Fitting a nanobody to a bacterial ABM domain

The target is an ABM domain-containing protein from Gammaproteobacteria, and the sequence here may be just one domain of it. Its site combines helices, strands and a connecting loop, with acidic side chains scattered among hydrophobic ones. The binder is a 119-residue nanobody.

Target sequence: MSNKAVTHIGTLYAKPEHVDNLIQSFEGLKQAAGYISHECFRDLEDSNKLTLVEQWESKRDHENFVNAFSEEVMEQWLGMLSQEGEDSYYEKL

Starting nanobody: EVQLVESGGGLVQPGGSLRLSCAASGFRLSLRGMSWVRQAPGKGLEWVSYISAAFDHTNYADSVKGRFTISRDNSKNTLYLQMNSLRAEDTASYYCARSIGFSRSFDVWGQGTLVTVSS

Predicted complex (target, then binder):
């Protein structure tokens, strides 16, 4: 059960000067163990608001991906954001 | 090794105050969202409060708003929960927890500290 595939959906708010770099950073997902696919969506009313829909082989695989970043990389990534985002895990029905 | 260790629990009278601490090791507290979560005897887990990474954005359960304050001291790598105007229903084990992302999905938990509010 804990190894079931999951969908992770997150919304990120980019600083205007960093939004393209943030979008480019999502390419790093493709290298992660357990990554299946993702789609990135730009909000129609706020071009700096992005929603990322990700498919993972397990919740644990996504957690491992997040926890593998060095603190320097995580700090730089957080520096591209203008405010806190949001995210959750889902079971695909 | 990533660890969270809570302290500061104890017995307190209704209307009293208590400050809980959560000492973090193995990671920089400022880079992760952190929460306090409580479990009353015989009950399920109840999320209490959250402080974001980098942005110091805070949020609280309605049951504790105006009475509890989450904060952190990055120089001590320690998270705090200031609890004022305590009530009997605040009696619980209090856990600090590290978020994996921005959500209330937690990957690291402390062992908890017991708070008993009783006359």

All structures and outcomes here are model predictions, so experiments might show something different. Numbering runs sequentially along each chain and follows no antibody scheme. Every change is made to the binder, whose binding loops are CDR1, CDR2 and CDR3.

Q: The binder's Phe55, in CDR2, rests against target loop residues Leu81, Gln83 and Glu84. If the starting design acquires p.Phe55Asn, which way does binding move?

A: Downward, in the prediction. Asn55 makes no lasting contact. The small polar side chain probably leaves bare the surface that the ring covered, and nothing else steps in.

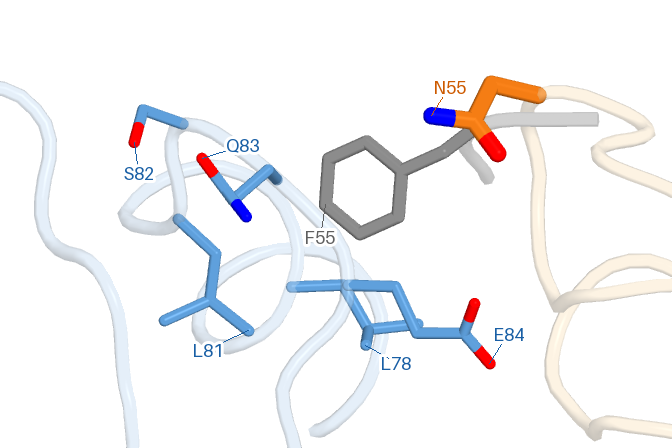
The change p.Phe55Asn near target Leu81, Gln83 and Glu84, with the old side chain gray, the new one orange and target residues blue. These views use one predicted model apiece and draw its polar contacts as dashes; some don't hold up in repeat predictions, and the text doesn't count them.

Q: In CDR3, Phe102 nestles among the target's Leu12, Trp77, Leu81 and Glu84 to Glu86, while Ser103 hydrogen-bonds to target Asp87. Does p.Phe55Trp + p.Phe102Gly + p.Ser103Gly leave binding unchanged?

A: No, predicted binding goes down. Trp55 reaches further, adding target Leu78 and Ser82, but the glycines keep only backbone hydrogen bonds to Asp87. Losing the ring at 102 may outweigh the gain, though the changes are not tested separately.

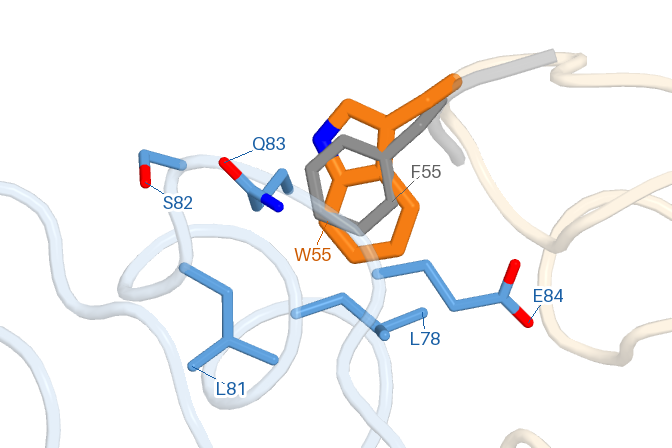
The change p.Phe55Trp beside target Leu78 and Leu81 to Glu84.

Q: Arg32, in CDR1, hydrogen-bonds to target Asn67, while Phe55 and Ser103 meet the target's loop and Asp87. What does p.Arg32Thr + p.Phe55Leu + p.Ser103Arg do to the strength of the complex?

A: It is predicted to weaken it greatly. The binder has no reliable placement, so there are no new contacts to interpret. Several anchoring points change together, and none can be singled out.

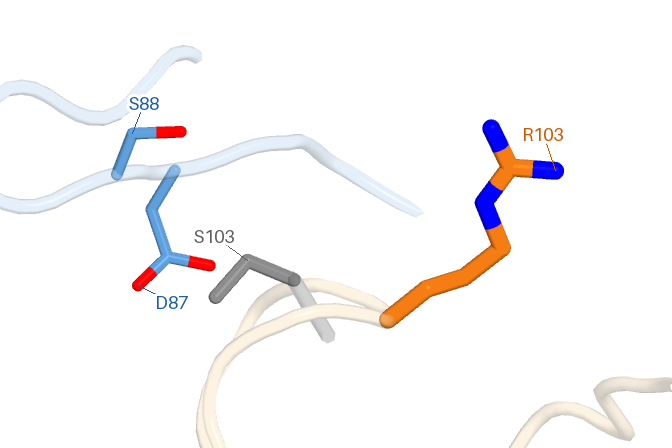
The change p.Ser103Arg near target Asp87 and Ser88, with the variant laid onto the earlier design's pose.

Q: In CDR1, Arg28 and Leu31 meet the target's Glu71 and Glu75, with Arg28 forming a salt bridge to Glu75. Ala54 has no stable contact, and Ile100 in CDR3 touches target Glu63, Val66 and Tyr89. Should p.Arg28Lys + p.Leu31Tyr + p.Ala54Gly + p.Ile100Pro bind worse than the best design so far?

A: Yes, far worse by prediction. Lys28 pairs with Glu71 instead, Tyr31 adds target Met74 and Leu78, and Gly54 only grazes Leu78. Pro100 retains just Glu63. Proline's rigid backbone may distort CDR3, although this variant cannot establish that.

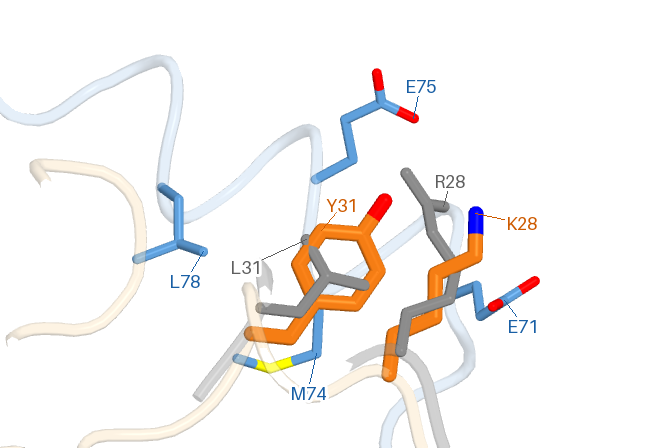
The changes p.Leu31Tyr and p.Arg28Lys beside target Glu71, Met74, Glu75 and Leu78.

Q: Gly101, in CDR3, only brushes target Asp87. Does p.Gly101Leu make the association less stable?

A: No, the modelled association becomes more stable. Leu101 lies against the target's Val66 and Asp87, plausibly filling space that glycine leaves empty. This variant becomes the best design so far.

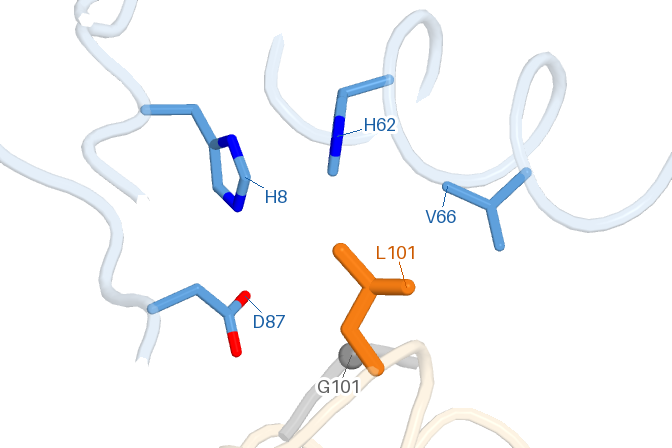
The change p.Gly101Leu among target His8, His62, Val66 and Asp87.

Q: Leu31 touches target Glu71 and Glu75, Phe55 covers target Leu81 to Glu84, and Leu101 and Ser103 both meet target Asp87. If the best design so far acquires p.Leu31Met + p.Phe55Tyr + p.Leu101Trp + p.Ser103Lys, where does binding go?

A: Sharply downward, in the prediction. Tyr55 hydrogen-bonds to the target's backbone and Trp101 to its His62. However, Met31 loses Glu71, Lys103 loses Asp87, and the binder's Phe102 leaves target Trp77. The bulky tryptophan may crowd its neighbor, but the cause is not isolated.

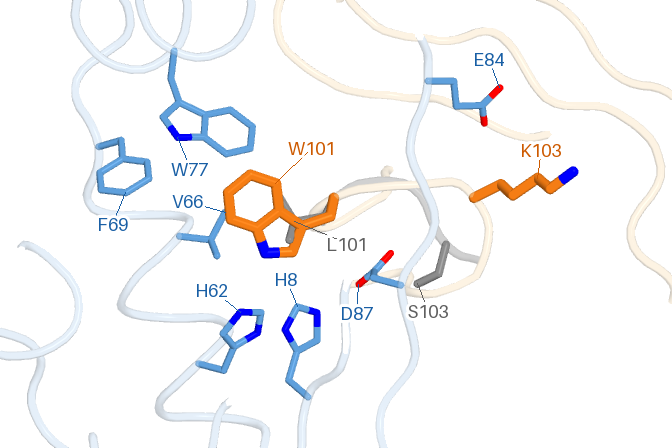
The changes p.Leu101Trp and p.Ser103Lys near target His62, Val66, Trp77, Glu84 and Asp87.

Q: Ala54 grazes target Leu78, and Leu101 meets target Val66 and Asp87. Ser105, in CDR3, hydrogen-bonds to target Lys59 and touches Tyr89. Does p.Ala54Thr + p.Leu101Gly + p.Ser105Asn leave binding unchanged?

A: Yes, predicted binding is about the same. Thr54 and Gly101 make only glancing contacts, and Asn105 keeps Tyr89 without the hydrogen bond. The contacts do not explain why giving up leucine costs nothing here; its benefit may be modest or offset by the other changes. The best design so far keeps Leu101.

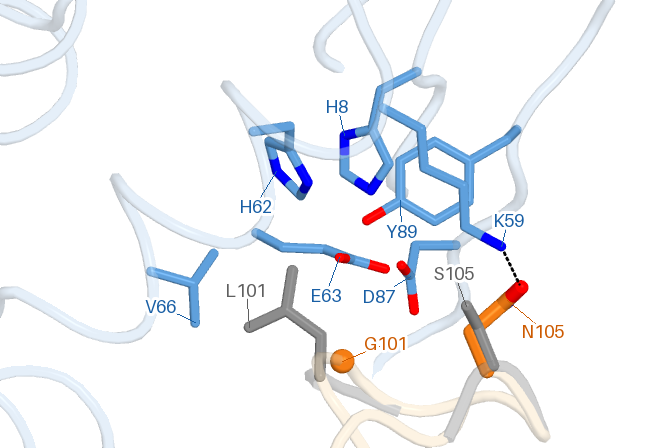
The changes p.Ser105Asn and p.Leu101Gly near target Lys59, Val66, Asp87 and Tyr89.

Q: Phe55 covers the target's loop, Phe102 sits against its Leu12 and Trp77, and Asp107 in CDR3 hydrogen-bonds to its Asn67. What does p.Phe55Leu + p.Phe102Asn + p.Asp107Tyr do to the strength of the complex?

A: It weakens the predicted complex severely, leaving no dependable binding pose. Asparagine seems a poor substitute for a ring among hydrophobic neighbors, but the other changes may contribute too.

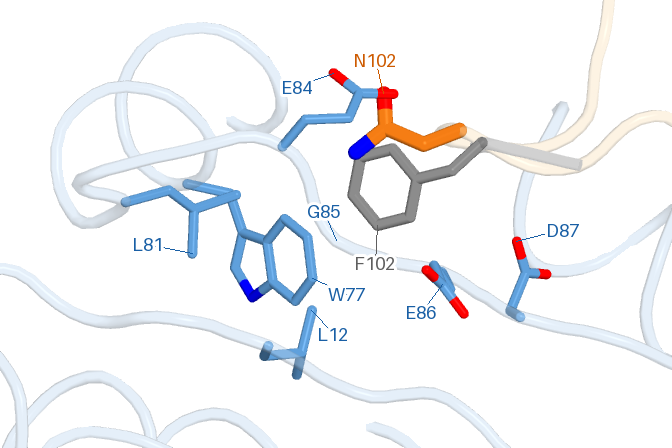
The change p.Phe102Asn near target Leu12, Trp77, Leu81 and Glu84 to Asp87.

Q: Ser105 touches target Tyr89 and hydrogen-bonds to target Lys59. Should the p.Ser105Asp variant bind worse than the best design so far?

A: No, it is expected to bind about the same. Asp105 keeps Tyr89 and forms a salt bridge with Lys59, while the binder's Leu101 loses target Val66. A charge pair may gain little because both partners must shed water. The change is not kept.

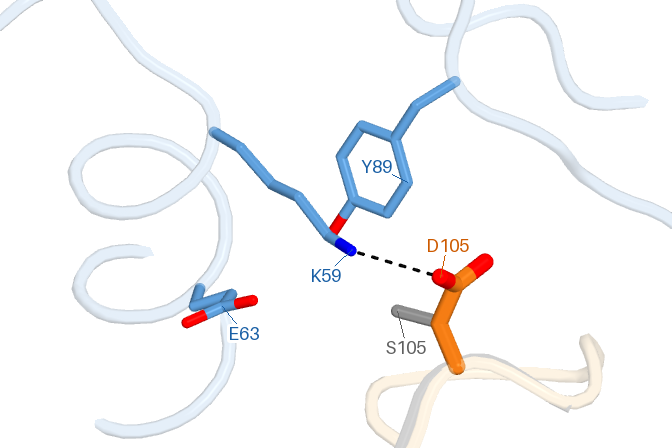
The change p.Ser105Asp beside target Lys59, Glu63 and Tyr89.

Q: Phe55 lies across the target's Leu81 to Glu84. Does p.Phe55Thr make the association less stable?

A: Yes, the computed association becomes less stable. Thr55 holds no consistent contact. Like asparagine on its own, it is probably too short to cover this loop.

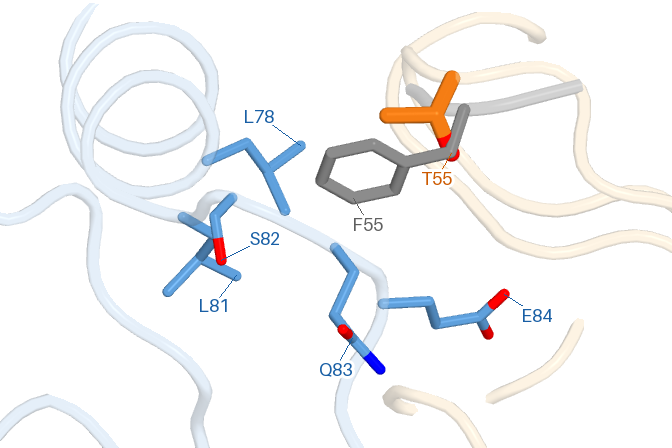
The change p.Phe55Thr near target Leu78 and Leu81 to Glu84.

Q: Arg28 pairs with target Glu75, Ile100 touches target Glu63 and Val66, and Leu101 meets target Val66 and Asp87. With p.Arg28Lys + p.Ile100Pro + p.Leu101Val, which way does binding move?

A: Steeply downward, the model predicts. Lys28 preserves the salt bridge and Val101 finds target Val66, Asn67 and Met74, but Pro100 merely skims Asn67. The binder shifts, and its Phe102 loses target Leu12. The trouble probably lies in CDR3.

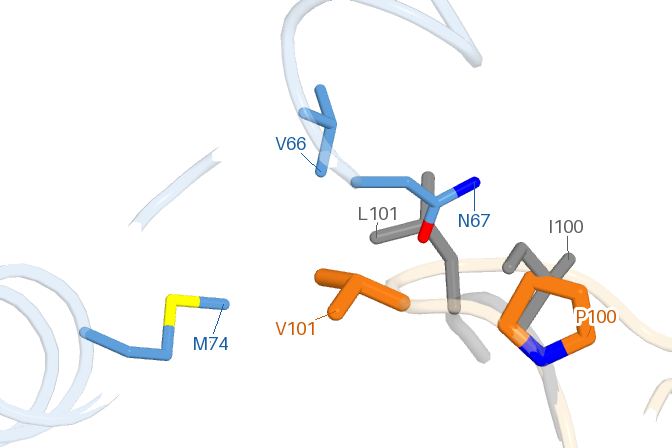
The changes p.Leu101Val and p.Ile100Pro near target Val66, Asn67 and Met74, with the old binder laid onto the new pose.

Q: Ser52 in CDR2 touches target Glu84, Arg98 in CDR3 grazes target Asn67, and Phe102 sits against target Leu12 and Trp77. Does p.Ser52Val + p.Arg98Ile + p.Phe102Tyr leave binding unchanged?

A: No, predicted binding falls a long way, and no convincing pose emerges. Tyrosine's hydroxyl may not fit the space around 102, or replacing Arg98 may unsettle the base of CDR3. This variant cannot distinguish these possibilities.

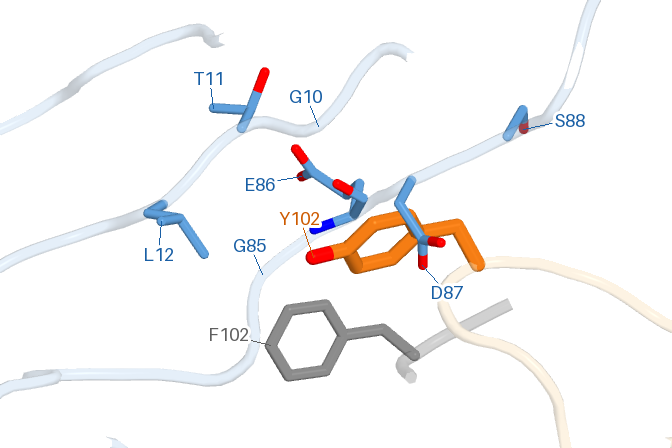
The change p.Phe102Tyr near target Gly10 to Leu12 and Gly85 to Ser88, with the variant laid onto the earlier design's pose.

Q: Ser105 sits by the target's Tyr89, hydrogen-bonded to its Lys59. What does p.Ser105Tyr do to the strength of the complex?

A: Nothing notable, by prediction. Tyr105 spreads over target Lys59, Ser88 and Tyr89, but the hydrogen bond goes, as does Leu101's contact with target Val66. Position 105 seems to accept quite different side chains. The best design so far stays as it is.

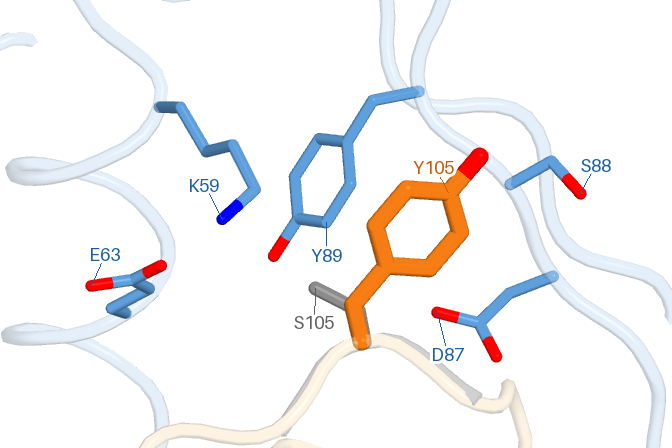
The change p.Ser105Tyr beside target Lys59, Ser88 and Tyr89.

Q: Arg32 hydrogen-bonds to Asn67 on the target's helix. Should p.Arg32Tyr bind worse than the best design so far?

A: Yes, it is expected to bind much worse. Tyr32 leans on target Met74 instead, and the binder's Leu101 loses target Val66 and Asp87. New hydrogen bonds from CDR2 to target Glu84 do not compensate. Arginine's reach and positive charge probably suit this acidic helix and help seat CDR3.

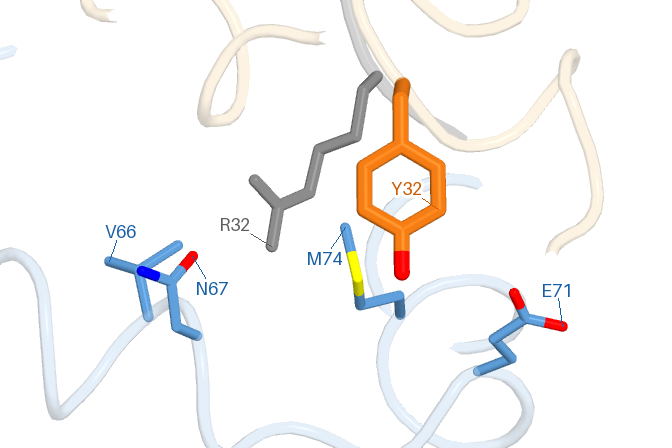
The change p.Arg32Tyr near target Val66, Asn67, Glu71 and Met74.

Q: Ile100 rests on the target's Glu63 and Val66. Does p.Ile100Pro alone make the association less stable?

A: Yes, far less stable in the prediction. Pro100 only just reaches target Asn67, the pose shifts, and the binder's Tyr50 loses its hydrogen bond to target Glu84. Proline restricts the backbone and lacks an amide hydrogen, so it likely reshapes CDR3. This could account for both earlier variants that carry it.

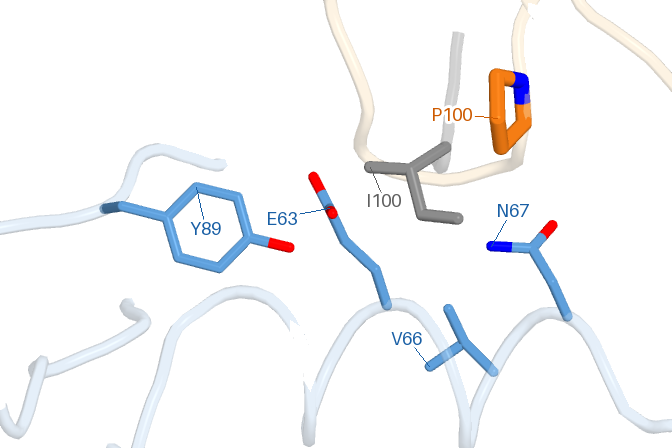
The change p.Ile100Pro near target Glu63, Val66, Asn67 and Tyr89.

Q: Leu101 lies against target Val66 and Asp87. If the best design so far acquires p.Leu101Tyr, which direction does binding take?

A: Downward, most likely, according to the model. Tyr101 keeps both neighbors and adds target Trp77, so the contacts alone do not explain the drop. Together with the tryptophan variant, it suggests that large rings fit awkwardly here.

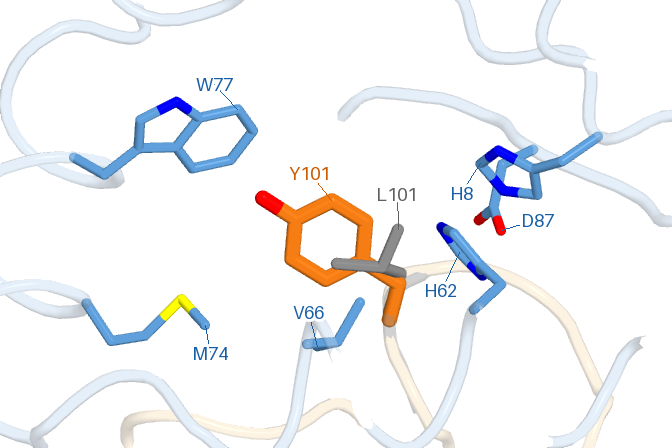
The change p.Leu101Tyr among target His62, Val66, Met74, Trp77 and Asp87.

Q: Leu31 touches the target's Glu71 and Glu75. Does p.Leu31Ile leave binding unchanged?

A: Yes, predicted binding is essentially level. Ile31 keeps Glu71 and trades Glu75 for target Met74. A hydrophobic side chain of the same size apparently serves as well against this helix, and Leu31 stays.

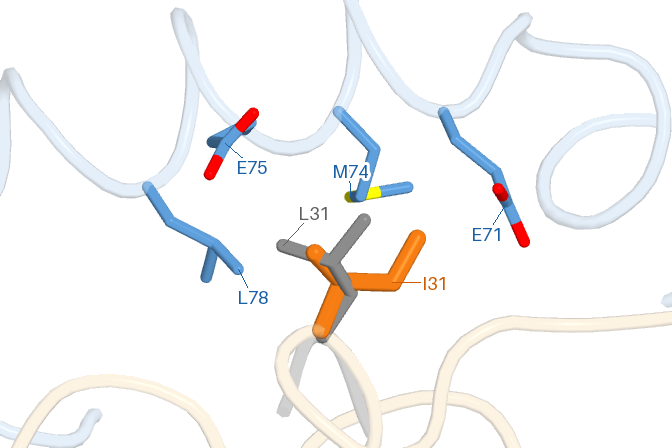
The change p.Leu31Ile beside target Glu71, Met74, Glu75 and Leu78.

Q: In CDR2, Tyr50 hydrogen-bonds to target Glu84, Ala54 grazes target Leu78, and Phe55 covers the target's loop. Ser105 meets target Lys59 and Tyr89. What does p.Tyr50Phe + p.Ala54Val + p.Phe55Asn + p.Ser105Tyr do to the strength of the complex?

A: It strengthens the predicted complex. Val54 takes over target Leu81, Gln83 and Glu84, while Asn55 hydrogen-bonds to the backbone of target Ser82. Phe50 still touches Glu84, which now hydrogen-bonds to the binder's Ser52. Tyr105 lies on target Ser88 and Tyr89, and the binder's Leu31 and Ala53 reach target Leu78.

Asn55 is unfavorable alone, so valine plausibly supplies the cover that phenylalanine provided. No single change can claim the gain, and all four carry forward into the new best design so far.

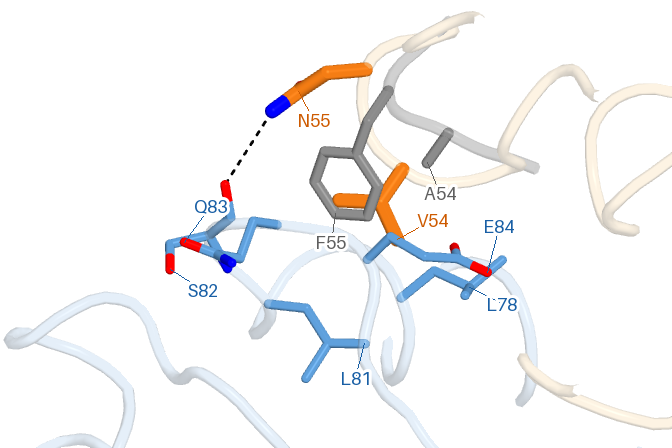
The changes p.Phe55Asn and p.Ala54Val beside target Leu78 and Leu81 to Glu84.

Q: Asp56 and His57, in CDR2, have no persistent target contact, and Arg104 in CDR3 brushes target Ser88. Should p.Asp56Gly + p.His57Asp + p.Arg104Lys bind worse than the best design so far?

A: No, it is predicted to bind better. Lys104 hydrogen-bonds to Ser88, while Gly56 and Asp57 stay off the target and Arg28 loses a backbone hydrogen bond to target Glu71. The new bond may help, or glycine may ease the CDR2 turn; the contacts do not settle it. All three changes are kept.

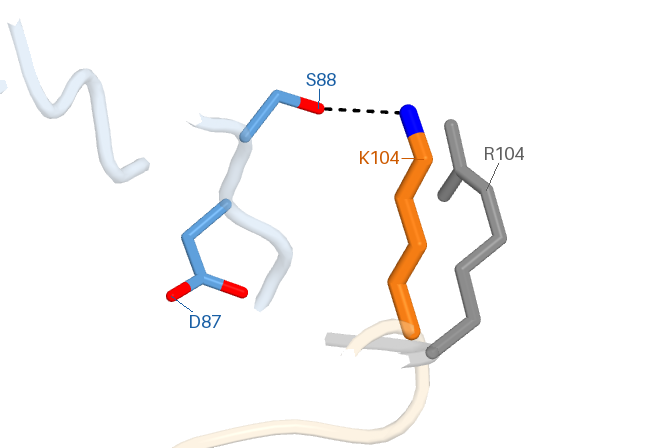
The change p.Arg104Lys beside target Asp87 and Ser88.

That variant is the best overall, predicted to bind far better than the start and with a confidently modelled interface. It carries p.Tyr50Phe + p.Ala54Val + p.Phe55Asn + p.Asp56Gly + p.His57Asp + p.Gly101Leu + p.Arg104Lys + p.Ser105Tyr.

Final nanobody: EVQLVESGGGLVQPGGSLRLSCAASGFRLSLRGMSWVRQAPGKGLEWVSFISAVNGDTNYADSVKGRFTISRDNSKNTLYLQMNSLRAEDTASYYCARSILFSKYFDVWGQGTLVTVSS

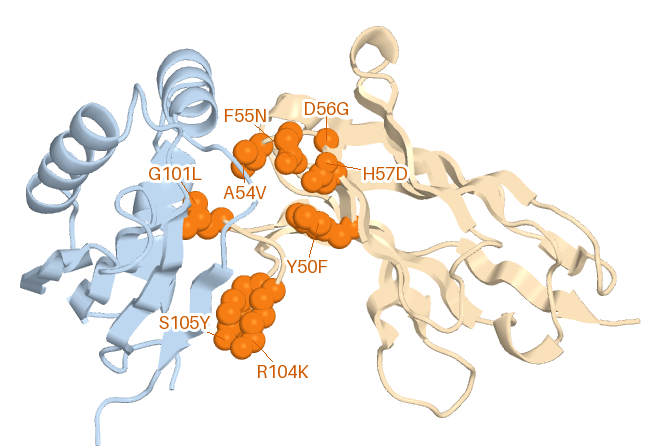
The whole final complex, with the target pale blue, the binder pale orange and side chains that differ from the start as orange spheres.

So what does this target want? Along its acidic helix, the predictions favor the binder's Arg32 hydrogen-bonding to target Asn67, with leucine or isoleucine beside it at 31. The final design also has Arg98 and Asp107 bonded to Asn67, and Arg28 paired with target Glu75, though none of these is tested alone.

In CDR3, the predictions favor Ile100 against target Glu63, a medium-sized leucine at 101 by target Trp77 and Asp87, and Phe102 between the target's Leu12 and its loop, followed by a small Ser103. Every variant replacing 102 or 103 fares worse, always with other changes present. Lys104 and Tyr105 meet the target's strand at Ser88 and Tyr89, although 105 is tolerant. The target's loop from Leu81 to Glu84 appears to need hydrophobic cover, from either Phe55 or Val54 accompanied by Asn55.

The predictions argue against proline at binder position 100, tyrosine at 32, large rings at 101, and a small polar residue at 55 unless a neighbor takes over its contacts.